The binder covered a patch of β-strands and adjoining loops on its target, a DUF3024 domain-containing protein from Vibrio. This surface mixed aromatic and aliphatic side chains with several acidic ones, and the starting design, a 63-residue minibinder, lay across it with two helices.

Target sequence: MSNSKPYYIYMASRCAINDFEVIGLEPMIVEFIRFGVTMSLVSLLQKQVETRAEAICRHRNQSMPTELGKADFESILNGVIFFNQHYLLDSSHFDYTSPVAKVYWDETAQSWLLFMIDDQNDEQWLAYPYLSQSQDLTAIMREIDKDPKDLFW

Starting binder: VPEISDERIARILARNISKLRRRFERRRSDPDGSEEYVRALLALINRMEAQLRRIERRIRRRQ

No binding experiment underlies what follows; structures and outcomes alike were computed. Each candidate was made by mutating the baseline, the best binder up to that point.

Candidate 1 was p.Ile9Leu, in the first helix, where isoleucine rested against target Pro65 and Leu68. It ranked worse than the starting design. Leucine reached the same residues, and although contacts shifted around target Tyr96, they offered no clear explanation.

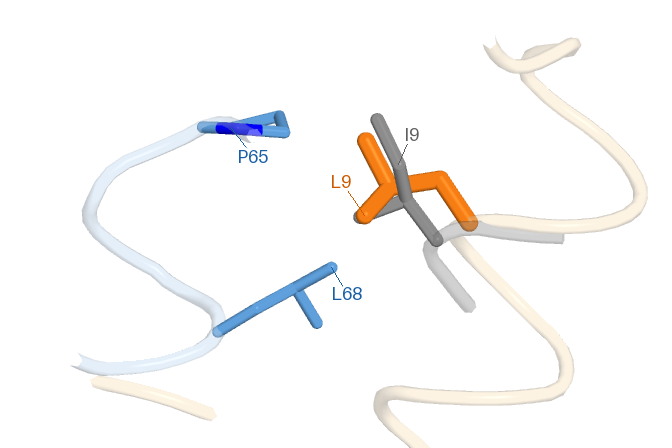
The p.Ile9Leu site beside target Pro65 and Leu68, with the old side chain gray, the new one orange and target residues blue. Each close-up shows one of several predicted models, with close polar atoms joined by dashes; some don't hold up in repeat predictions, and the text doesn't count them.

Candidate 2, p.Leu41Met, changed a second-helix leucine that lay against target Tyr96. The predicted loss was large. The binder could no longer be placed reliably, suggesting that branched leucine fitted against the ring better than the longer, more flexible methionine.

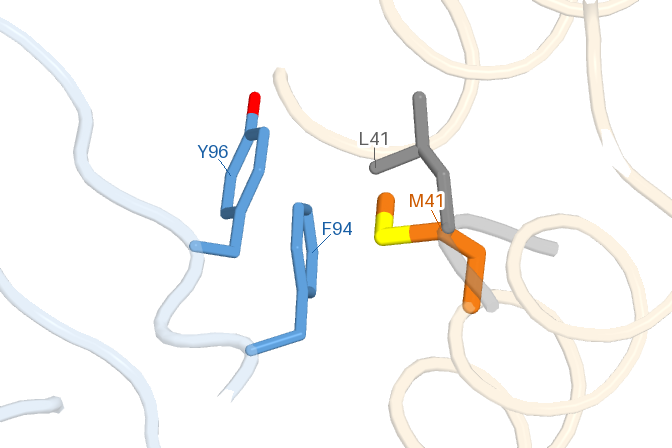
The p.Leu41Met site with target Phe94 and Tyr96.

In candidate 3, p.Arg26Gln replaced a first-helix arginine that touched target Asn121 and formed a salt bridge with target Asp122. It scored below the baseline. Glutamine made no lasting contact, probably because it lacked the reach and charge to engage this acidic loop.

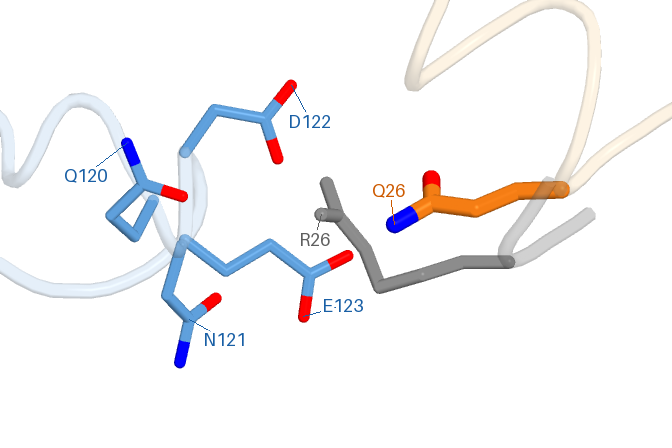
The p.Arg26Gln site with the target loop from Gln120 to Glu123.

Candidate 4 carried p.Asn16Trp + p.Arg27His, both in the first helix. Asn16 had hydrogen-bonded to the backbone of target Trp153, while Arg27 only grazed target Glu123. The modelled interface deteriorated sharply. Tryptophan kept the bond and spread over target Asn84, His86, Tyr96 and Ser98, but histidine found no steady partner, and binder Arg15 lost its salt bridge to target Asp119. The bulky indole may have displaced its neighbours, though neither mutation was tested alone.

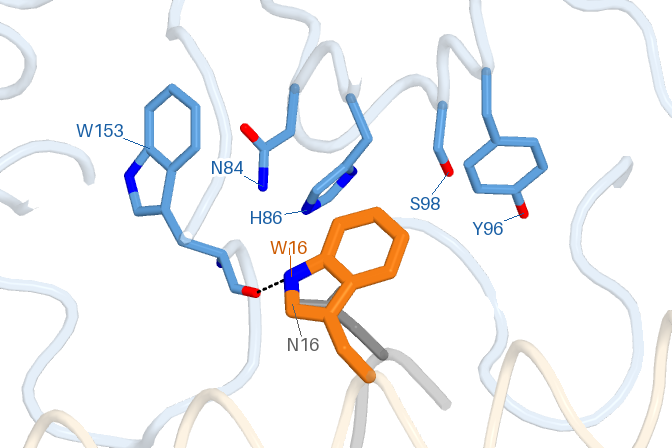
The p.Asn16Trp site with target Asn84, His86, Tyr96, Ser98 and Trp153.

Candidate 5, p.Glu3Pro + p.Asn16Gln, changed an N-terminal loop glutamate that brushed target Ser63, along with the asparagine bonded to target Trp153. It was a better predicted binder and became the baseline. Proline had no persistent contact, whereas glutamine hydrogen-bonded to the backbones of target Leu68 and Trp153, and binder Met48 settled against target His86. The longer amide plausibly helped by bridging separate target loops, but a contribution from proline could not be excluded.

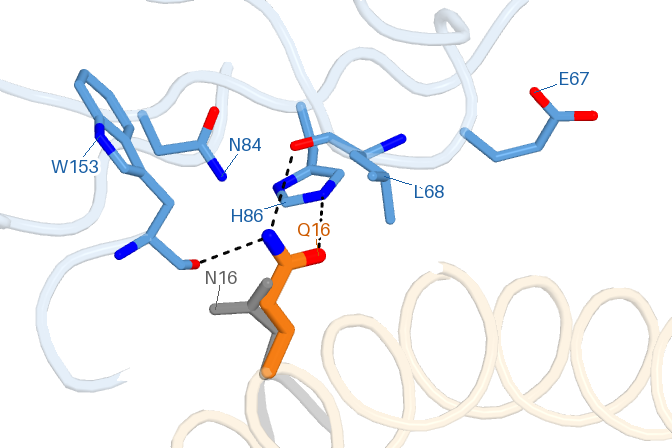
The p.Asn16Gln site with target Leu68, His86 and Trp153.

Candidate 6 introduced p.Leu44His where the second helix nestled among target His86, Leu88 and Tyr96. It ranked far worse. Histidine still met target Leu88 and Tyr96, but both it and binder Met48 lost touch with target His86. A flat, polar ring probably suited this largely hydrophobic spot poorly.

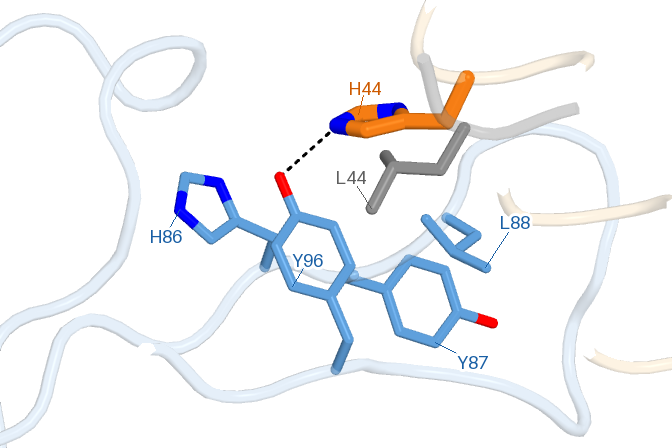
The p.Leu44His site with target His86, Leu88 and Tyr96.

Candidate 7 was p.Arg8Tyr + p.Ala40Ser. In the first helix, Arg8 had paired with target Asp150 and hydrogen-bonded to the backbones of target Lys146 and Asp147; in the second, Ala40 touched target Phe94. The result was a large predicted loss, with no dependable pose. Removing the charge or adding a hydroxyl beside an aromatic ring could each have been responsible.

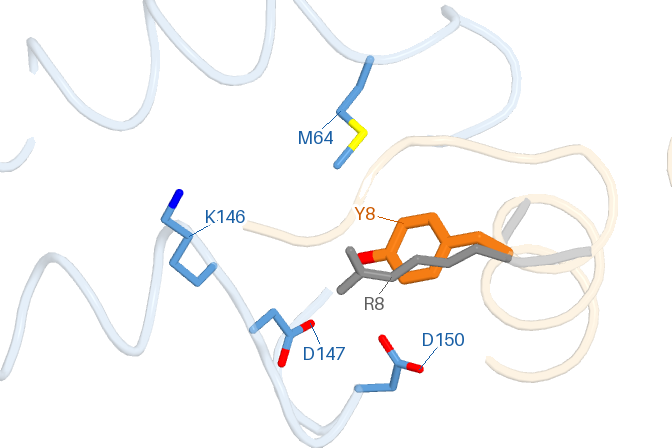
The p.Arg8Tyr variant laid onto the earlier pose, with target Lys146, Asp147 and Asp150.

Candidate 8, p.Arg47Ala + p.Met48Arg, altered second-helix neighbours: Arg47 bonded to the backbone of target Tyr87, and Met48 leaned on target His86. It scored far below the baseline. Alanine made no steady contact, the new arginine reached the backbone of target Glu67, and binder Gln16 lost its bond to target Trp153. The new bond apparently did not repay the combined losses.

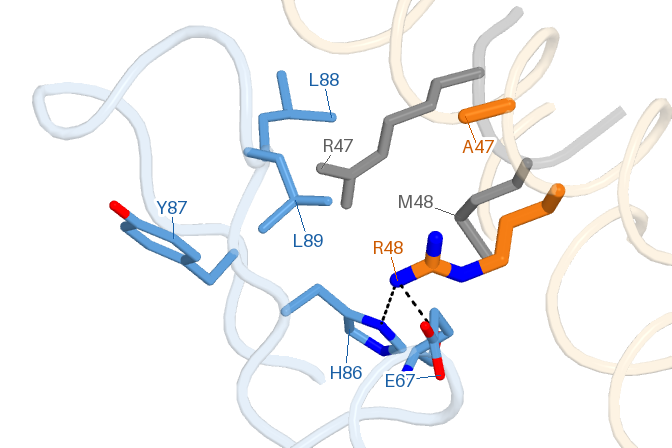
The p.Arg47Ala + p.Met48Arg sites with target Glu67, His86 and Tyr87.

Candidate 9 placed p.Leu20Tyr in the first helix, where leucine had scarcely reached target Ser98. The modelled interface improved, and this became the baseline. Tyrosine lay against target His86, Tyr96 and Ser98 and hydrogen-bonded to that histidine, probably filling underused space above the strands. Nearby, binder Arg15 took over the salt bridge to target Asp150 from binder Arg8, which also lost its backbone bonds. Binder Lys19 gained a bond to the backbone of target Trp153, and binder Arg22 paired with target Asp119.

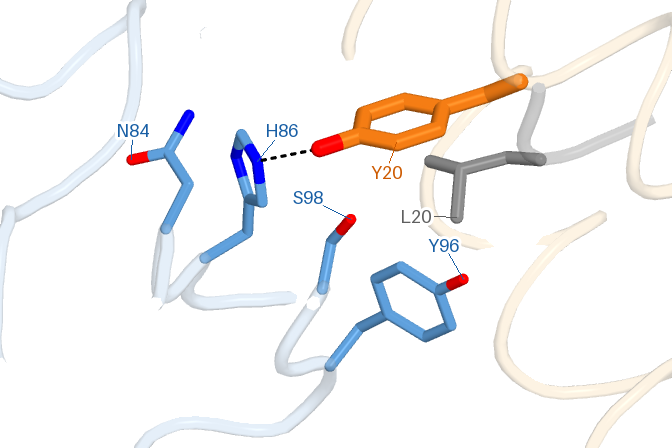
The p.Leu20Tyr site with target His86, Tyr96 and Ser98.

Candidate 10, p.Arg8Ile, removed an arginine that by now only skimmed target Met64. The ranking was essentially unchanged, and the baseline stayed. Isoleucine had no regular partner, consistent with a position that had become peripheral.

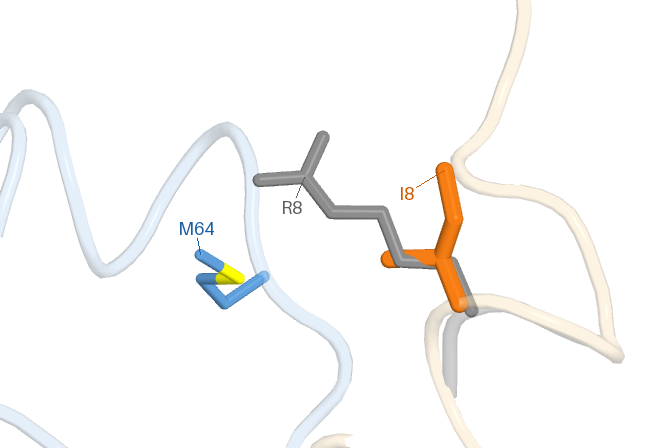
The p.Arg8Ile site with target Met64.

Candidate 11 combined p.Arg23Leu + p.Arg27Lys late in the first helix. Both arginines formed salt bridges with target Asp122; Arg23 also hydrogen-bonded to target Tyr96 and Ser98, and Arg27 lay against target Glu123. It was a much poorer predicted binder. Leucine hardly reached target Asp122, lysine held no contact, and binder Arg15 and Arg22 lost their salt bridges, although binder Arg8 recovered its earlier bonds. Disruption of the charged network was the likely cause, with each mutation's share unresolved.

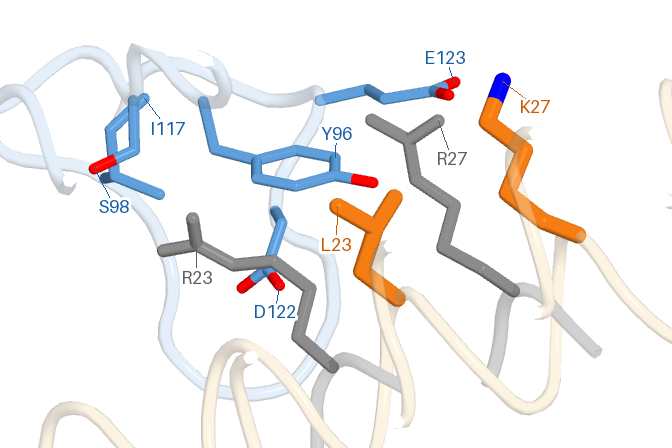
The p.Arg23Leu + p.Arg27Lys sites with target Tyr96, Ser98, Asp122 and Glu123.

Candidate 12, p.Gln16Asp + p.Tyr20Phe, changed the glutamine bridging target Leu68 and Trp153 and the tyrosine bonded to target His86. A large predicted loss followed. Aspartate only brushed target Trp153, while phenylalanine stayed against target His86 and Tyr96 but lost the hydrogen bond and the contact with target Ser98. Missing polar bonds at either position could have explained it.

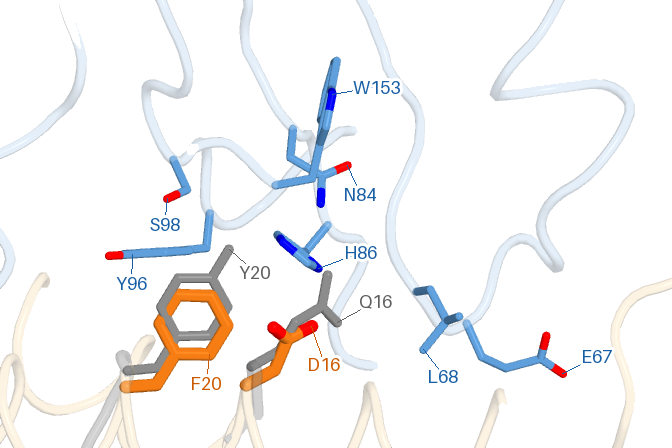
The p.Gln16Asp + p.Tyr20Phe sites with target Leu68, His86, Tyr96 and Trp153.

In candidate 13, p.Ile9Tyr + p.Arg15Tyr replaced the isoleucine on target Pro65 and the arginine paired with target Asp150. It scored about level with the baseline and was not carried forward. Binder Tyr9 covered target Pro65 and Leu68 and hydrogen-bonded to target Glu67; binder Tyr15 touched target Asp150 without a salt bridge. Gains and losses may have cancelled, or both changes may have mattered little.

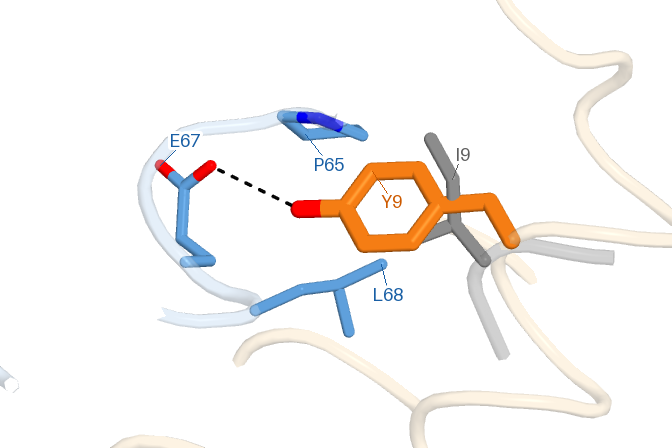
The p.Ile9Tyr site with target Pro65, Glu67 and Leu68.

Candidate 14 was p.Lys19Asn, at a first-helix lysine bonded to the backbone of target Trp153. It ranked worse. Asparagine merely grazed target Asp119, and was probably too short to keep the bond, besides lacking a charge suited to these acidic surroundings.

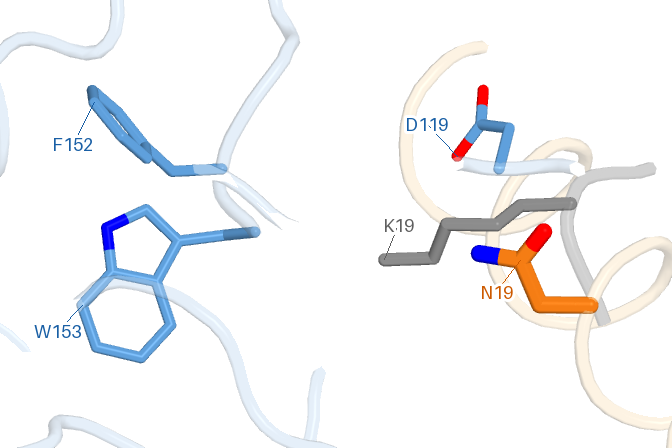
The p.Lys19Asn site with target Asp119, Phe152 and Trp153.

Candidate 15 carried p.Gln16Asp alone, at the bridge between the backbones of target Leu68 and Trp153. The modelled interface deteriorated severely, leaving no trustworthy pose. Aspartate's shorter, negative side chain could not donate hydrogen bonds, a likely mismatch with backbone oxygens. This mutation thus sufficed for a large predicted loss, leaving the cost of p.Tyr20Phe unknown.

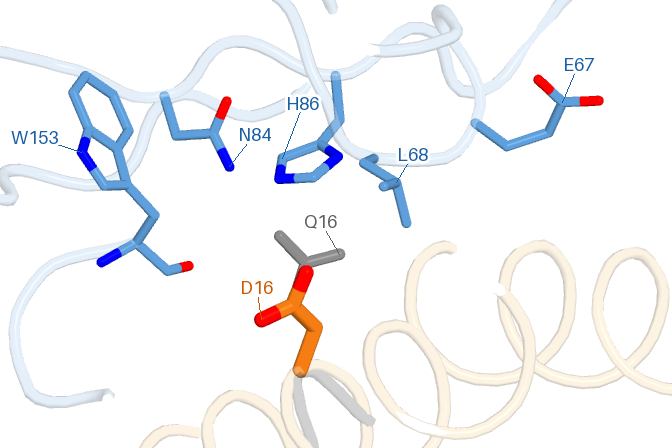
The p.Gln16Asp variant laid onto the earlier pose, with target Leu68, His86 and Trp153.

Candidate 16, p.Leu13Tyr, enlarged a first-helix residue resting on target Leu68. It scored below the baseline. Tyrosine kept that contact, but binder Ile4 left target Pro65 and binder Arg23 lost its salt bridge to target Asp122. The larger ring may have nudged the helix out of position.

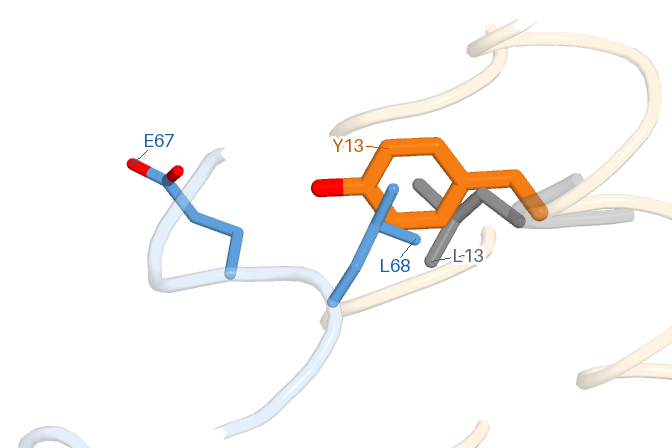
The p.Leu13Tyr site with target Glu67 and Leu68.

The best design overall was candidate 9, carrying p.Glu3Pro + p.Asn16Gln + p.Leu20Tyr. It ranked far better than the start, and its interface was predicted with confidence.

Final binder: VPPISDERIARILARQISKYRRRFERRRSDPDGSEEYVRALLALINRMEAQLRRIERRIRRRQ

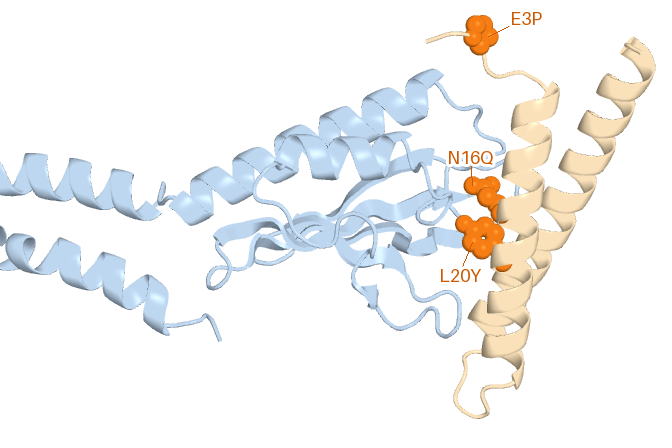
The final complex, with the target pale blue, the binder pale orange and the side chains of p.Glu3Pro + p.Asn16Gln + p.Leu20Tyr as orange spheres.

The predictions favored a binder with tyrosine at position 20, over target His86, Tyr96 and Ser98, and a neutral amide at position 16, where glutamine linked the backbones of target Leu68 and Trp153. Around these, they preferred leucine at binder positions 13, 41 and 44, against target Leu68, Tyr96 and Leu88 respectively. They also favored long, positive side chains along the first helix: Lys19 toward the target's C-terminus, and Arg26, probably with Arg23 and Arg27, toward target Asp122 and Glu123.

Binder positions 8, 9 and 15 tolerated some change once Tyr20 was present. The changes to avoid, by these predictions, were an acid at 16, methionine at 41, histidine at 44, tyrosine at 13, and shorter neutral residues at 19 or 26. Extra contact alone, as with tryptophan at 16, did not ensure a predicted gain.